User: A loop tyrosine sits amid the binding site of this target, a LytTR family transcriptional regulator from Emticicia.

Target sequence: MKTPIPNVHFPMIESGRIQIRGDRGKIKLPIKNILFLESEINYTIIYTTDGKKYLSAYTLGIYETLLTSKAEFVRTHRDTLVNMNHAETVEMHEDRRGMIKLNTGKQIQVSRRKIRMVIERNNELMRA

Starting minibinder, 63 residues: MVSKLQRDMLKLSIKYASPFMDLDLVEKYLDEVNKIEDDKEWRKAVRRINKKIDKAFKEVAKQ

Predicted structure:
């Protein structure tokens, strides 16, 4: 018999906000205020536009599933998920590695496997 | 060495996934989290546990 799932608190996107469950309990963050997410071995660090960061017990994989289906987030590296709405520039280097410069000046590395997809997504956003 | 923050955060991760996981597996993971002291063994356990947690959440998300 499979385990029943009554009254379960599943992380969801609601009204443009996403749930954080971590060291400060339950909070919801506006997705538009998220710059990028970074995996720290067994938890996720979420960096926001106001310079704050939040620790979450949800894995980066859970956030990737939720965010890439409904927002302009891309997995740029094994440990990093970036909100492309805050990307100022995307560069590809000679070795096909890449870099995203965020509007805050933060520079985020992009793996060779991911750079093509990141450039395509950035181009799509610029056409809007 | 495995810090209190690392243990606390992994325990929370397991707790949040527990309604979607086998109770025997949840109990095994929680016991394991309390016993591992070595960083290398910790990283291995985290990868294994997180893989199972991610799978459980993805199954629920599919409905």
């Amino acid at each position: 018999m499979k385990t029943p799932i009554p009254n379960v608190h599943f992380p969801m996107i609601e009204s443009g906000r996403i749930q954080i469950r971590g060291d400060r309990g339950k909070i919801k963050l506006p997705i538009k205020n998220i710059l990028f997410l970074e995996s720290e071995i067994n938890y996720t660090i979420i960096y926001t536009t106001d310079g704050k960061k939040y620790l979450s017990a949800y894995t980066l994989g859970i956030y990737e599933t939720l965010l890439t289906s409904k927002a302009e987030f891309v997995r740029t590296h094994r440990d990093t998920l970036v909100n492309m709405n805050h990307a100022e520039t995307v560069e590809m280097h000679e070795d096909r590695r890449g870099m995203i410069k965020l509007n805050t000046g933060k520079q985020i590395q992009v793996s060779r496997r991911k750079i093509r997809m990141v450039i395509e997504r950035n181009n799509e956003l610029m056409r809007a | 060495m495995v810090s209190k923050l690392q243990r606390d955060m992994l325990k929370l991760s397991i707790k949040y996934a527990s309604p979607f996981m086998d109770l025997d597996l949840v109990e095994k993971y929680l016991d394991e989290v309390n016993k591992i002291e070595d960083d290398k063994e910790w990283r291995k356990a985290v990868r294994r546990i997180n893989k199972k947690i991610d799978k459980a959440f993805k199954e629920v998300a599919k409905q």

How do they meet?

Expert: The binder's first and third helices lie around that tyrosine, target Tyr58. Every structure and outcome here is a model's prediction, not a laboratory measurement. Changed residues are always the binder's, and the partners they touch are the target's. Each trial is compared with the baseline, the best design so far.

User: Binder Asn50 touches target Thr59, and Val60 touches Phe10. Is N50V with V60M worth synthesizing for tighter binding?

Expert: No, predicted binding is far worse. The model cannot place this variant reliably, so neither change can be singled out.

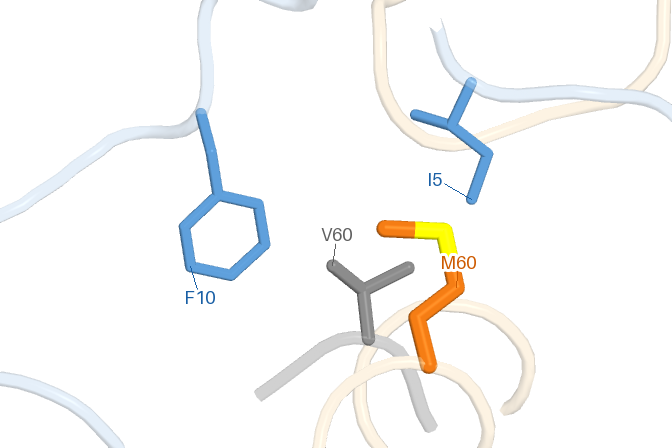
V60M overlaid on the baseline pose near target Ile5 and Phe10, with the old side chain gray, the new orange and the target blue. In every panel, a dashed line is a polar contact in that particular model; the description keeps to bonds found in a majority of the models.

User: Keep or cut F20A, D54S and F57V? Phe20 touches target Val8 and Phe10, Asp54 hydrogen-bonds to Thr59, and Phe57 meets Phe10, Pro11, Tyr58 and Ile62.

Expert: Cut; modelled binding worsens. Ala20 loses steady contact, Ser54 only grazes Ile62, and Val57 retains just Phe10 and Ile62. The smaller side chains probably bury less nonpolar surface.

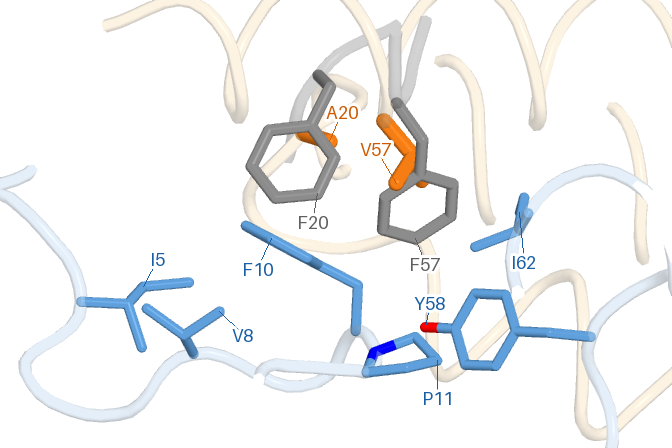
F57V and F20A near target Val8, Phe10, Tyr58 and Ile62.

User: Evaluate M9I, R43K and K58F. Met9 lies against target Tyr43, Leu55, Ser56 and Ala57; Arg43 brushes Ile41, and Lys58 brushes Thr65.

Expert: Predicted affinity falls sharply, with no dependable pose. Branched isoleucine may fit poorly where flexible methionine sits, though that change is not isolated.

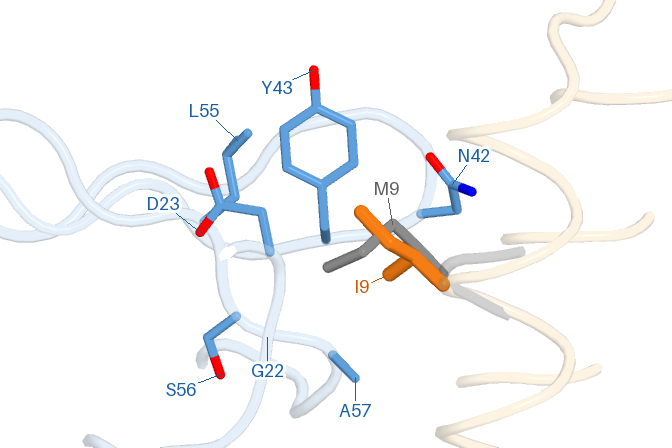
M9I near target Tyr43, Leu55, Ser56 and Ala57.

User: Are L10S, Y16G and F20R worth making? Leu10 touches target Asn42, Tyr16 meets Arg21, Ala57 and Tyr58, and Phe20 meets Val8 and Phe10.

Expert: No, expect much weaker binding. No convincing complex emerges. Two aromatic rings disappear, and glycine may loosen the first helix.

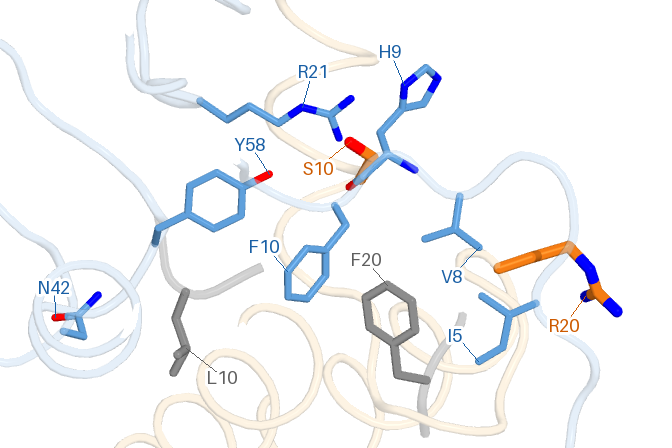
F20R and L10S overlaid on the baseline pose near target Val8, Phe10 and Asn42.

User: Your call on S13F and Y16D? Ser13 hydrogen-bonds to the backbone of target Ala57, and Tyr16 touches Arg21, Ala57 and Tyr58.

Expert: Keep; predicted binding improves greatly, making this the baseline. Phe13 covers Ala57, Tyr58, Thr59 and Ile62, while Asp16 forms a salt bridge with Arg21 and a hydrogen bond to Tyr58. The pair plausibly sets a buried ring beside a well-matched charge, but their shares cannot be separated.

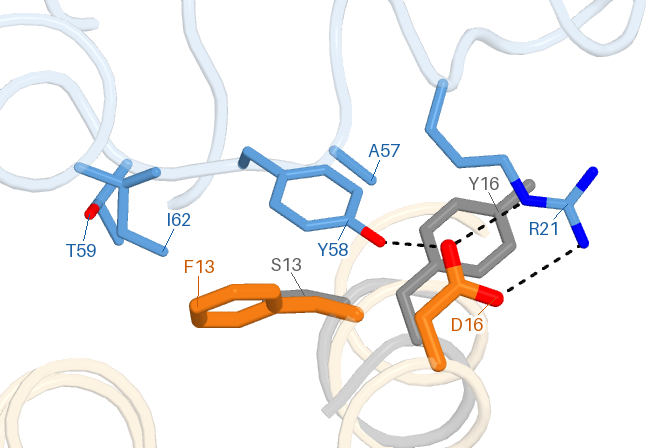
Y16D and S13F with target Arg21, Ala57, Tyr58, Thr59 and Ile62.

User: What do D16Y, P19V and V60F do to affinity? Asp16 engages target Arg21 and Tyr58, Pro19 touches Val8, and Val60 now has no steady partner.

Expert: Computed affinity decreases. Tyr16 hydrogen-bonds to Arg21 but cannot supply the salt bridge, a likely cost. Val19 only skims Lys2 and Val8, and Phe60 finds no lasting contact.

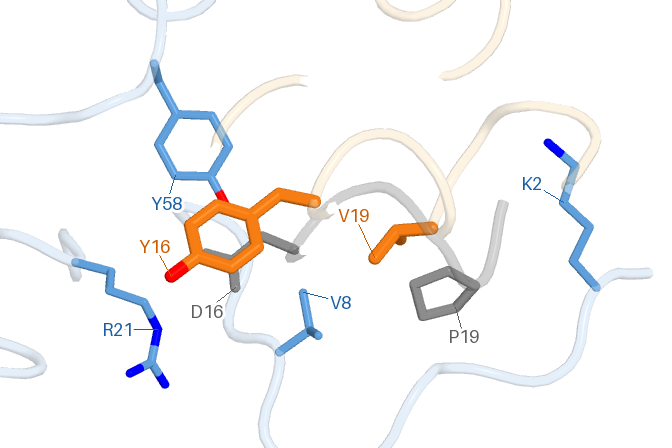
D16Y and P19V near target Lys2, Val8, Arg21 and Tyr58.

User: Would M9F, D16Q and V60A merit synthesis? Met9 touches target Asp23, Tyr43 and Leu55 through Ala57, Asp16 pairs with Arg21, and Val60 is free.

Expert: No, they probably bind far worse. Phe9 keeps those neighbors and adds Gly22, while Ala60 grazes Val8. Gln16 still hydrogen-bonds to Tyr58, so its missing charge is one suspect.

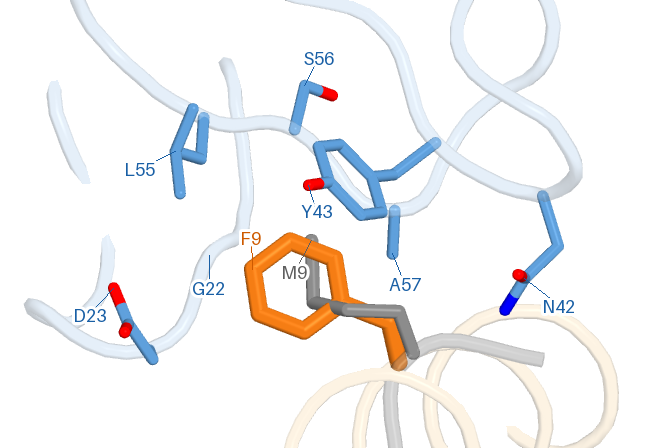
M9F near target Gly22, Asp23, Tyr43 and Leu55.

User: Keep or cut D22I with K58F? Asp22, in a binder loop, has no steady partner, and Lys58 brushes target Thr65.

Expert: Cut; predicted binding is much worse, and the placement becomes uncertain. Such sparse original contacts do not explain the loss.

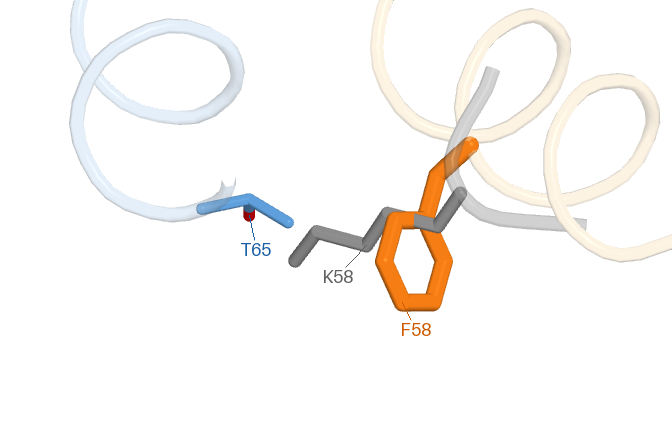
K58F overlaid on the baseline pose beside target Thr65.

User: Assess D8R, P19A and W42F. Asp8 has no stable contact, Pro19 touches target Val8, and binder Trp42 hydrogen-bonds to target Asn42.

Expert: Predicted affinity increases, and all three enter the baseline. Arg8 hydrogen-bonds to the backbone of Asp23, Ala19 meets Asn7 and Phe10, and Phe42 leaves the interface. Binder Phe13 and Asp16 also reach target Phe10, and Asp16 adds a salt bridge to Lys26. Arginine's reach or the removal of a helix-distorting proline could help.

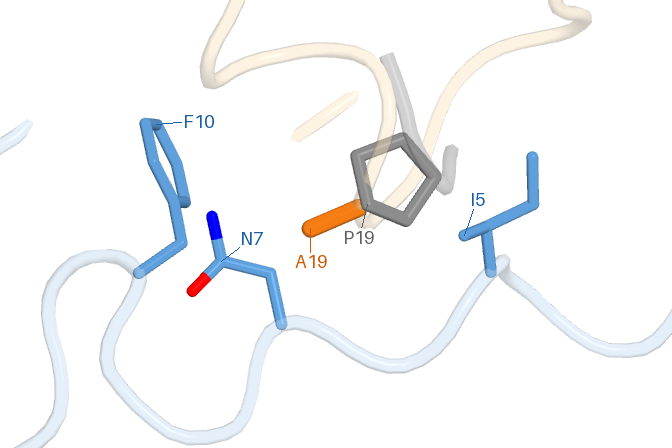
P19A with target Ile5, Asn7 and Phe10, the old binder overlaid on the new pose.

User: Is L5V with L10E worth synthesizing? Leu5 touches target Asp23, and Leu10 grazes Asn42.

Expert: No, expected binding is far poorer, with no trustworthy pose. These modest contacts leave the reason unclear.

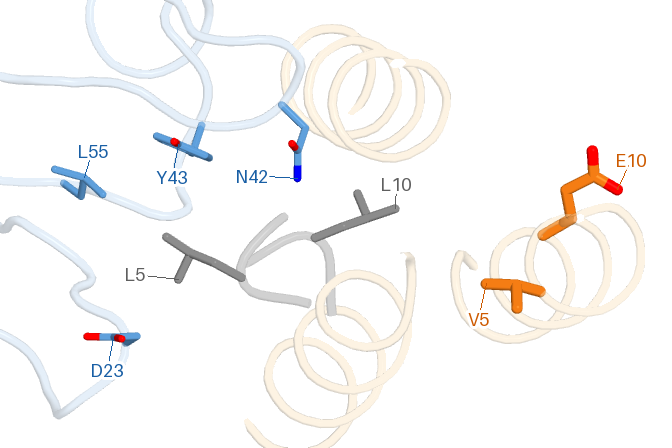
L5V and L10E overlaid on the baseline pose near target Asp23 and Asn42.

User: Give me a call on L23F and F57A. Leu23 brushes target Ile5, and Phe57 meets Phe10, Ile62, Thr65 and Leu66.

Expert: Cut; modelled binding drops steeply. Phe23 makes no steady contact, and Ala57 reaches only Phe10. Losing the ring probably uncovers the nonpolar face of the target's helix.

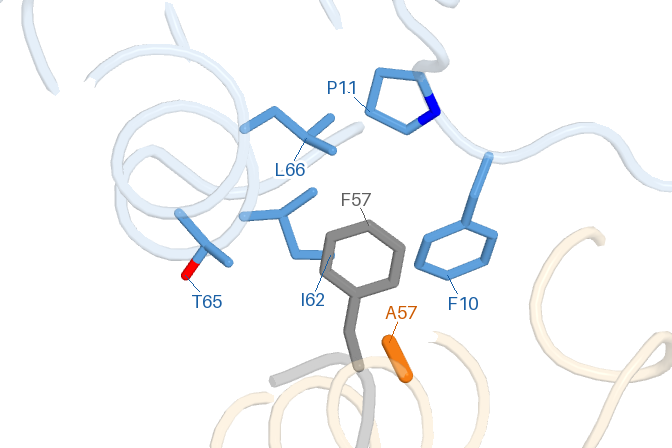
F57A near target Phe10, Ile62, Thr65 and Leu66.

User: Evaluate F13Y, D16M and D54S. Phe13 spans target Phe10, Ala57 through Thr59, and Ile62; Asp16 bridges Arg21 and Lys26; Asp54 hydrogen-bonds to Thr59.

Expert: Predicted affinity decreases greatly. Tyr13 loses Phe10, Met16 touches Arg21 and Tyr58 without salt bridges, and Ser54 disengages. Removing both aspartates' polar bonds may explain much of it.

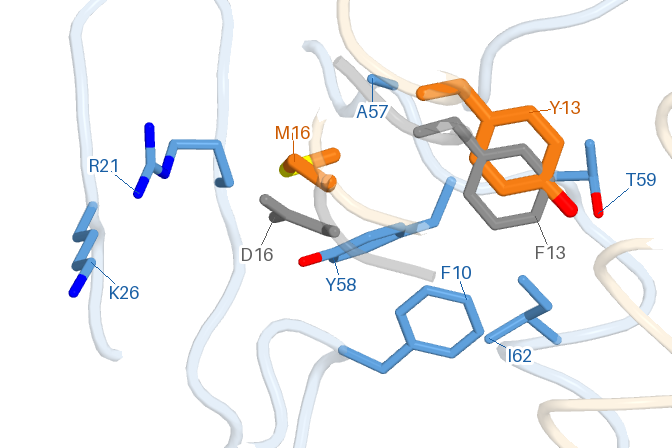
F13Y and D16M near target Phe10, Arg21, Lys26 and Tyr58.

User: Should I make D16I, L23V and F57H? Asp16 holds target Arg21 and Lys26, Leu23 skims Ile5, and Phe57 covers Phe10, Ile62, Thr65 and Leu66.

Expert: No, binding is expected to be far weaker. The model finds no reliable arrangement. Isoleucine cannot pair with positive charges, and histidine may be too polar for its patch.

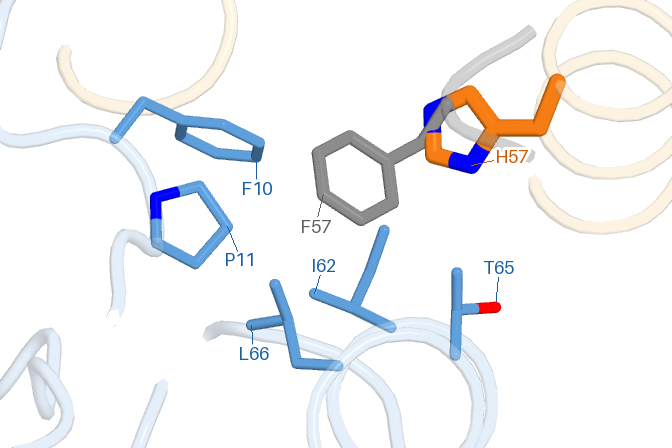
F57H overlaid on the baseline pose near target Phe10, Ile62 and Leu66.

User: Keep or cut D16S and N50Y? Asp16 bonds with target Arg21, Lys26 and Tyr58, and Asn50 touches Thr59.

Expert: Cut; computed binding worsens greatly. Tyr50 keeps Thr59 and gains a hydrogen bond to Asn42's backbone, but Ser16 merely touches Tyr58. The gain apparently cannot offset the lost salt bridges.

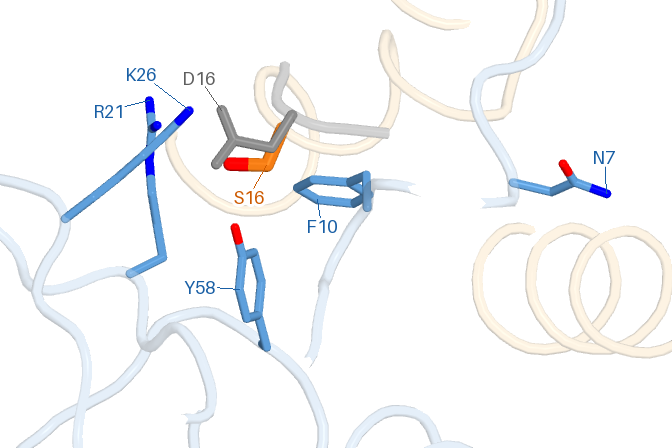
D16S near target Arg21, Lys26 and Tyr58.

User: How do L12Y and F13V affect affinity? Leu12 touches target Asp23, and Phe13 stretches from Phe10 across Tyr58 to Ile62.

Expert: Predicted affinity decreases. Tyr12 meets Arg21, while Val13 touches Asn42, Tyr43 and Ala57, probably too short to span the ring's patch. Binder Gln6 also loses its hydrogen bond to target Asn42, and Asp16 its bridge to Lys26.

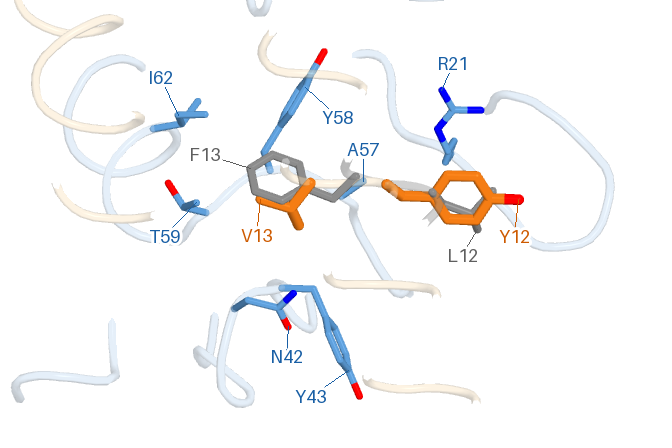
F13V and L12Y near target Arg21, Tyr43, Ala57 and Tyr58.

User: Are L5Q, D16E and D54M worth synthesizing? Leu5 touches target Asp23, Asp16 bonds with Arg21, Lys26 and Tyr58, and Asp54 hydrogen-bonds to Thr59.

Expert: No, they likely bind far worse. Gln5 shifts to Tyr43, and Met54 trades Thr59 for contact with Gly61 and Ile62. Glu16 keeps both salt bridges but loses the Tyr58 hydrogen bond, suggesting that charge there is not enough on its own.

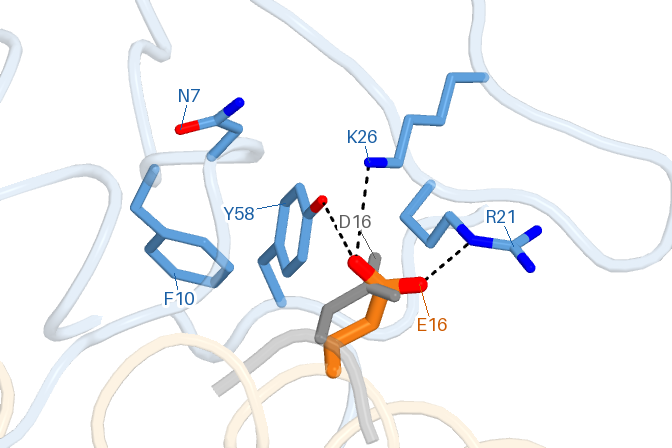
D16E near target Arg21, Lys26 and Tyr58.

User: Your call on Q6S and L10E? Gln6 touches target Tyr43 and makes a backbone hydrogen bond with Asn42, which Leu10 grazes.

Expert: Cut; predicted binding is far worse, and the pose is unresolved. Every variant replacing binder Leu10 has fared badly, hinting at a structural role, though each carries other changes.

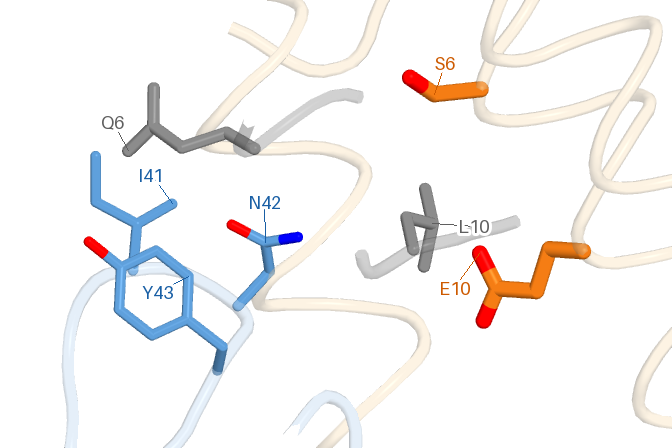
Q6S and L10E overlaid on the baseline pose near target Ile41, Asn42 and Tyr43.

User: Evaluate M9I with D16G. Met9 sits against target Asp23, Tyr43 and Leu55 through Ala57, and Asp16 bridges Arg21 and Lys26.

Expert: Modelled affinity falls steeply, without a credible pose. Two well-connected residues change together, and both replacements favor a helix less, so either could be responsible.

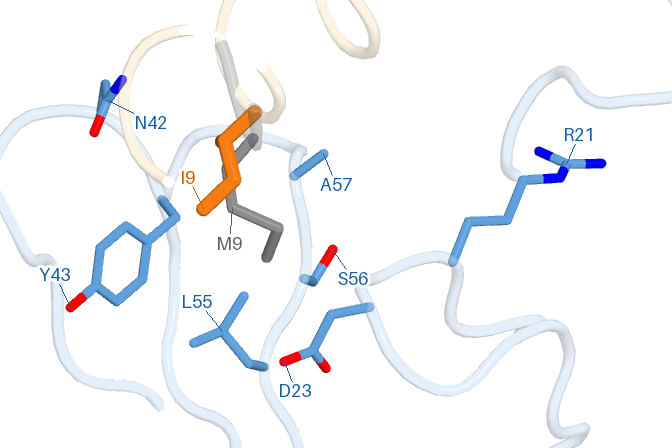
M9I near target Asp23, Tyr43, Leu55 and Ala57.

User: Would you synthesize R8S, D54N and F57G? Arg8 hydrogen-bonds to target Asp23, Asp54 to Thr59, and Phe57 covers Phe10, Ile62, Thr65 and Leu66.

Expert: No, predicted binding is much weaker. All three positions lose steady contact and the binder shifts, plausibly because its third helix has lost its main anchors.

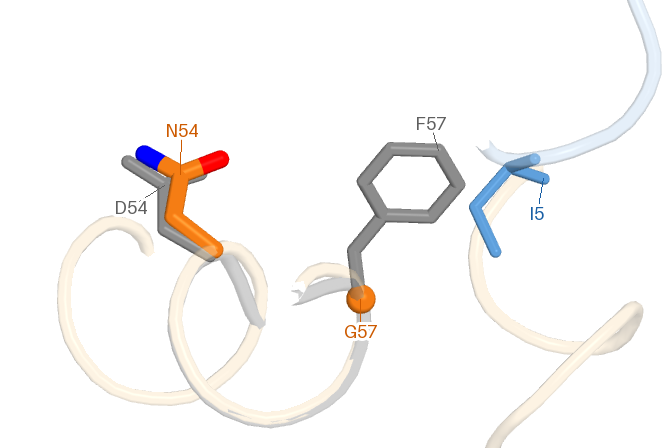
F57G and D54N with target Ile5, the old binder overlaid on the new pose.

User: Which design comes out best, and what does this target want?

Expert: The best carries S13F and Y16D, then D8R, P19A and W42F. Its interface is confidently modelled, and it is predicted to bind far better than the start.

Final sequence: MVSKLQRRMLKLFIKDASAFMDLDLVEKYLDEVNKIEDDKEFRKAVRRINKKIDKAFKEVAKQ

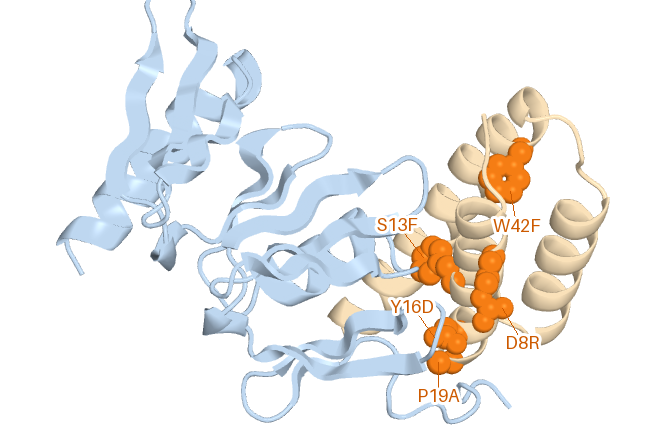
The final complex, with the target pale blue, the binder pale orange and side chains that differ from the start as orange spheres.

The predictions favor phenylalanines at binder positions 13 and 57, covering target Phe10, Ile62 and their neighbors, with Phe20 alongside. They favor aspartate at 16, pairing with target Arg21 and Lys26 while hydrogen-bonding to Tyr58, and flexible Met9 against target Tyr43 and Leu55 through Ala57. Around that core, binder Gln6, Arg8 and Asp54 supply hydrogen bonds with target Asn42, Asp23 and Thr59, and small Ala19 sits by target Phe10.

They disfavor shrinking the rings, replacing either interface aspartate, making binder Leu10 polar, and putting glycine in the helices. Because every trial combines changes, these preferences are inferences from patterns across variants.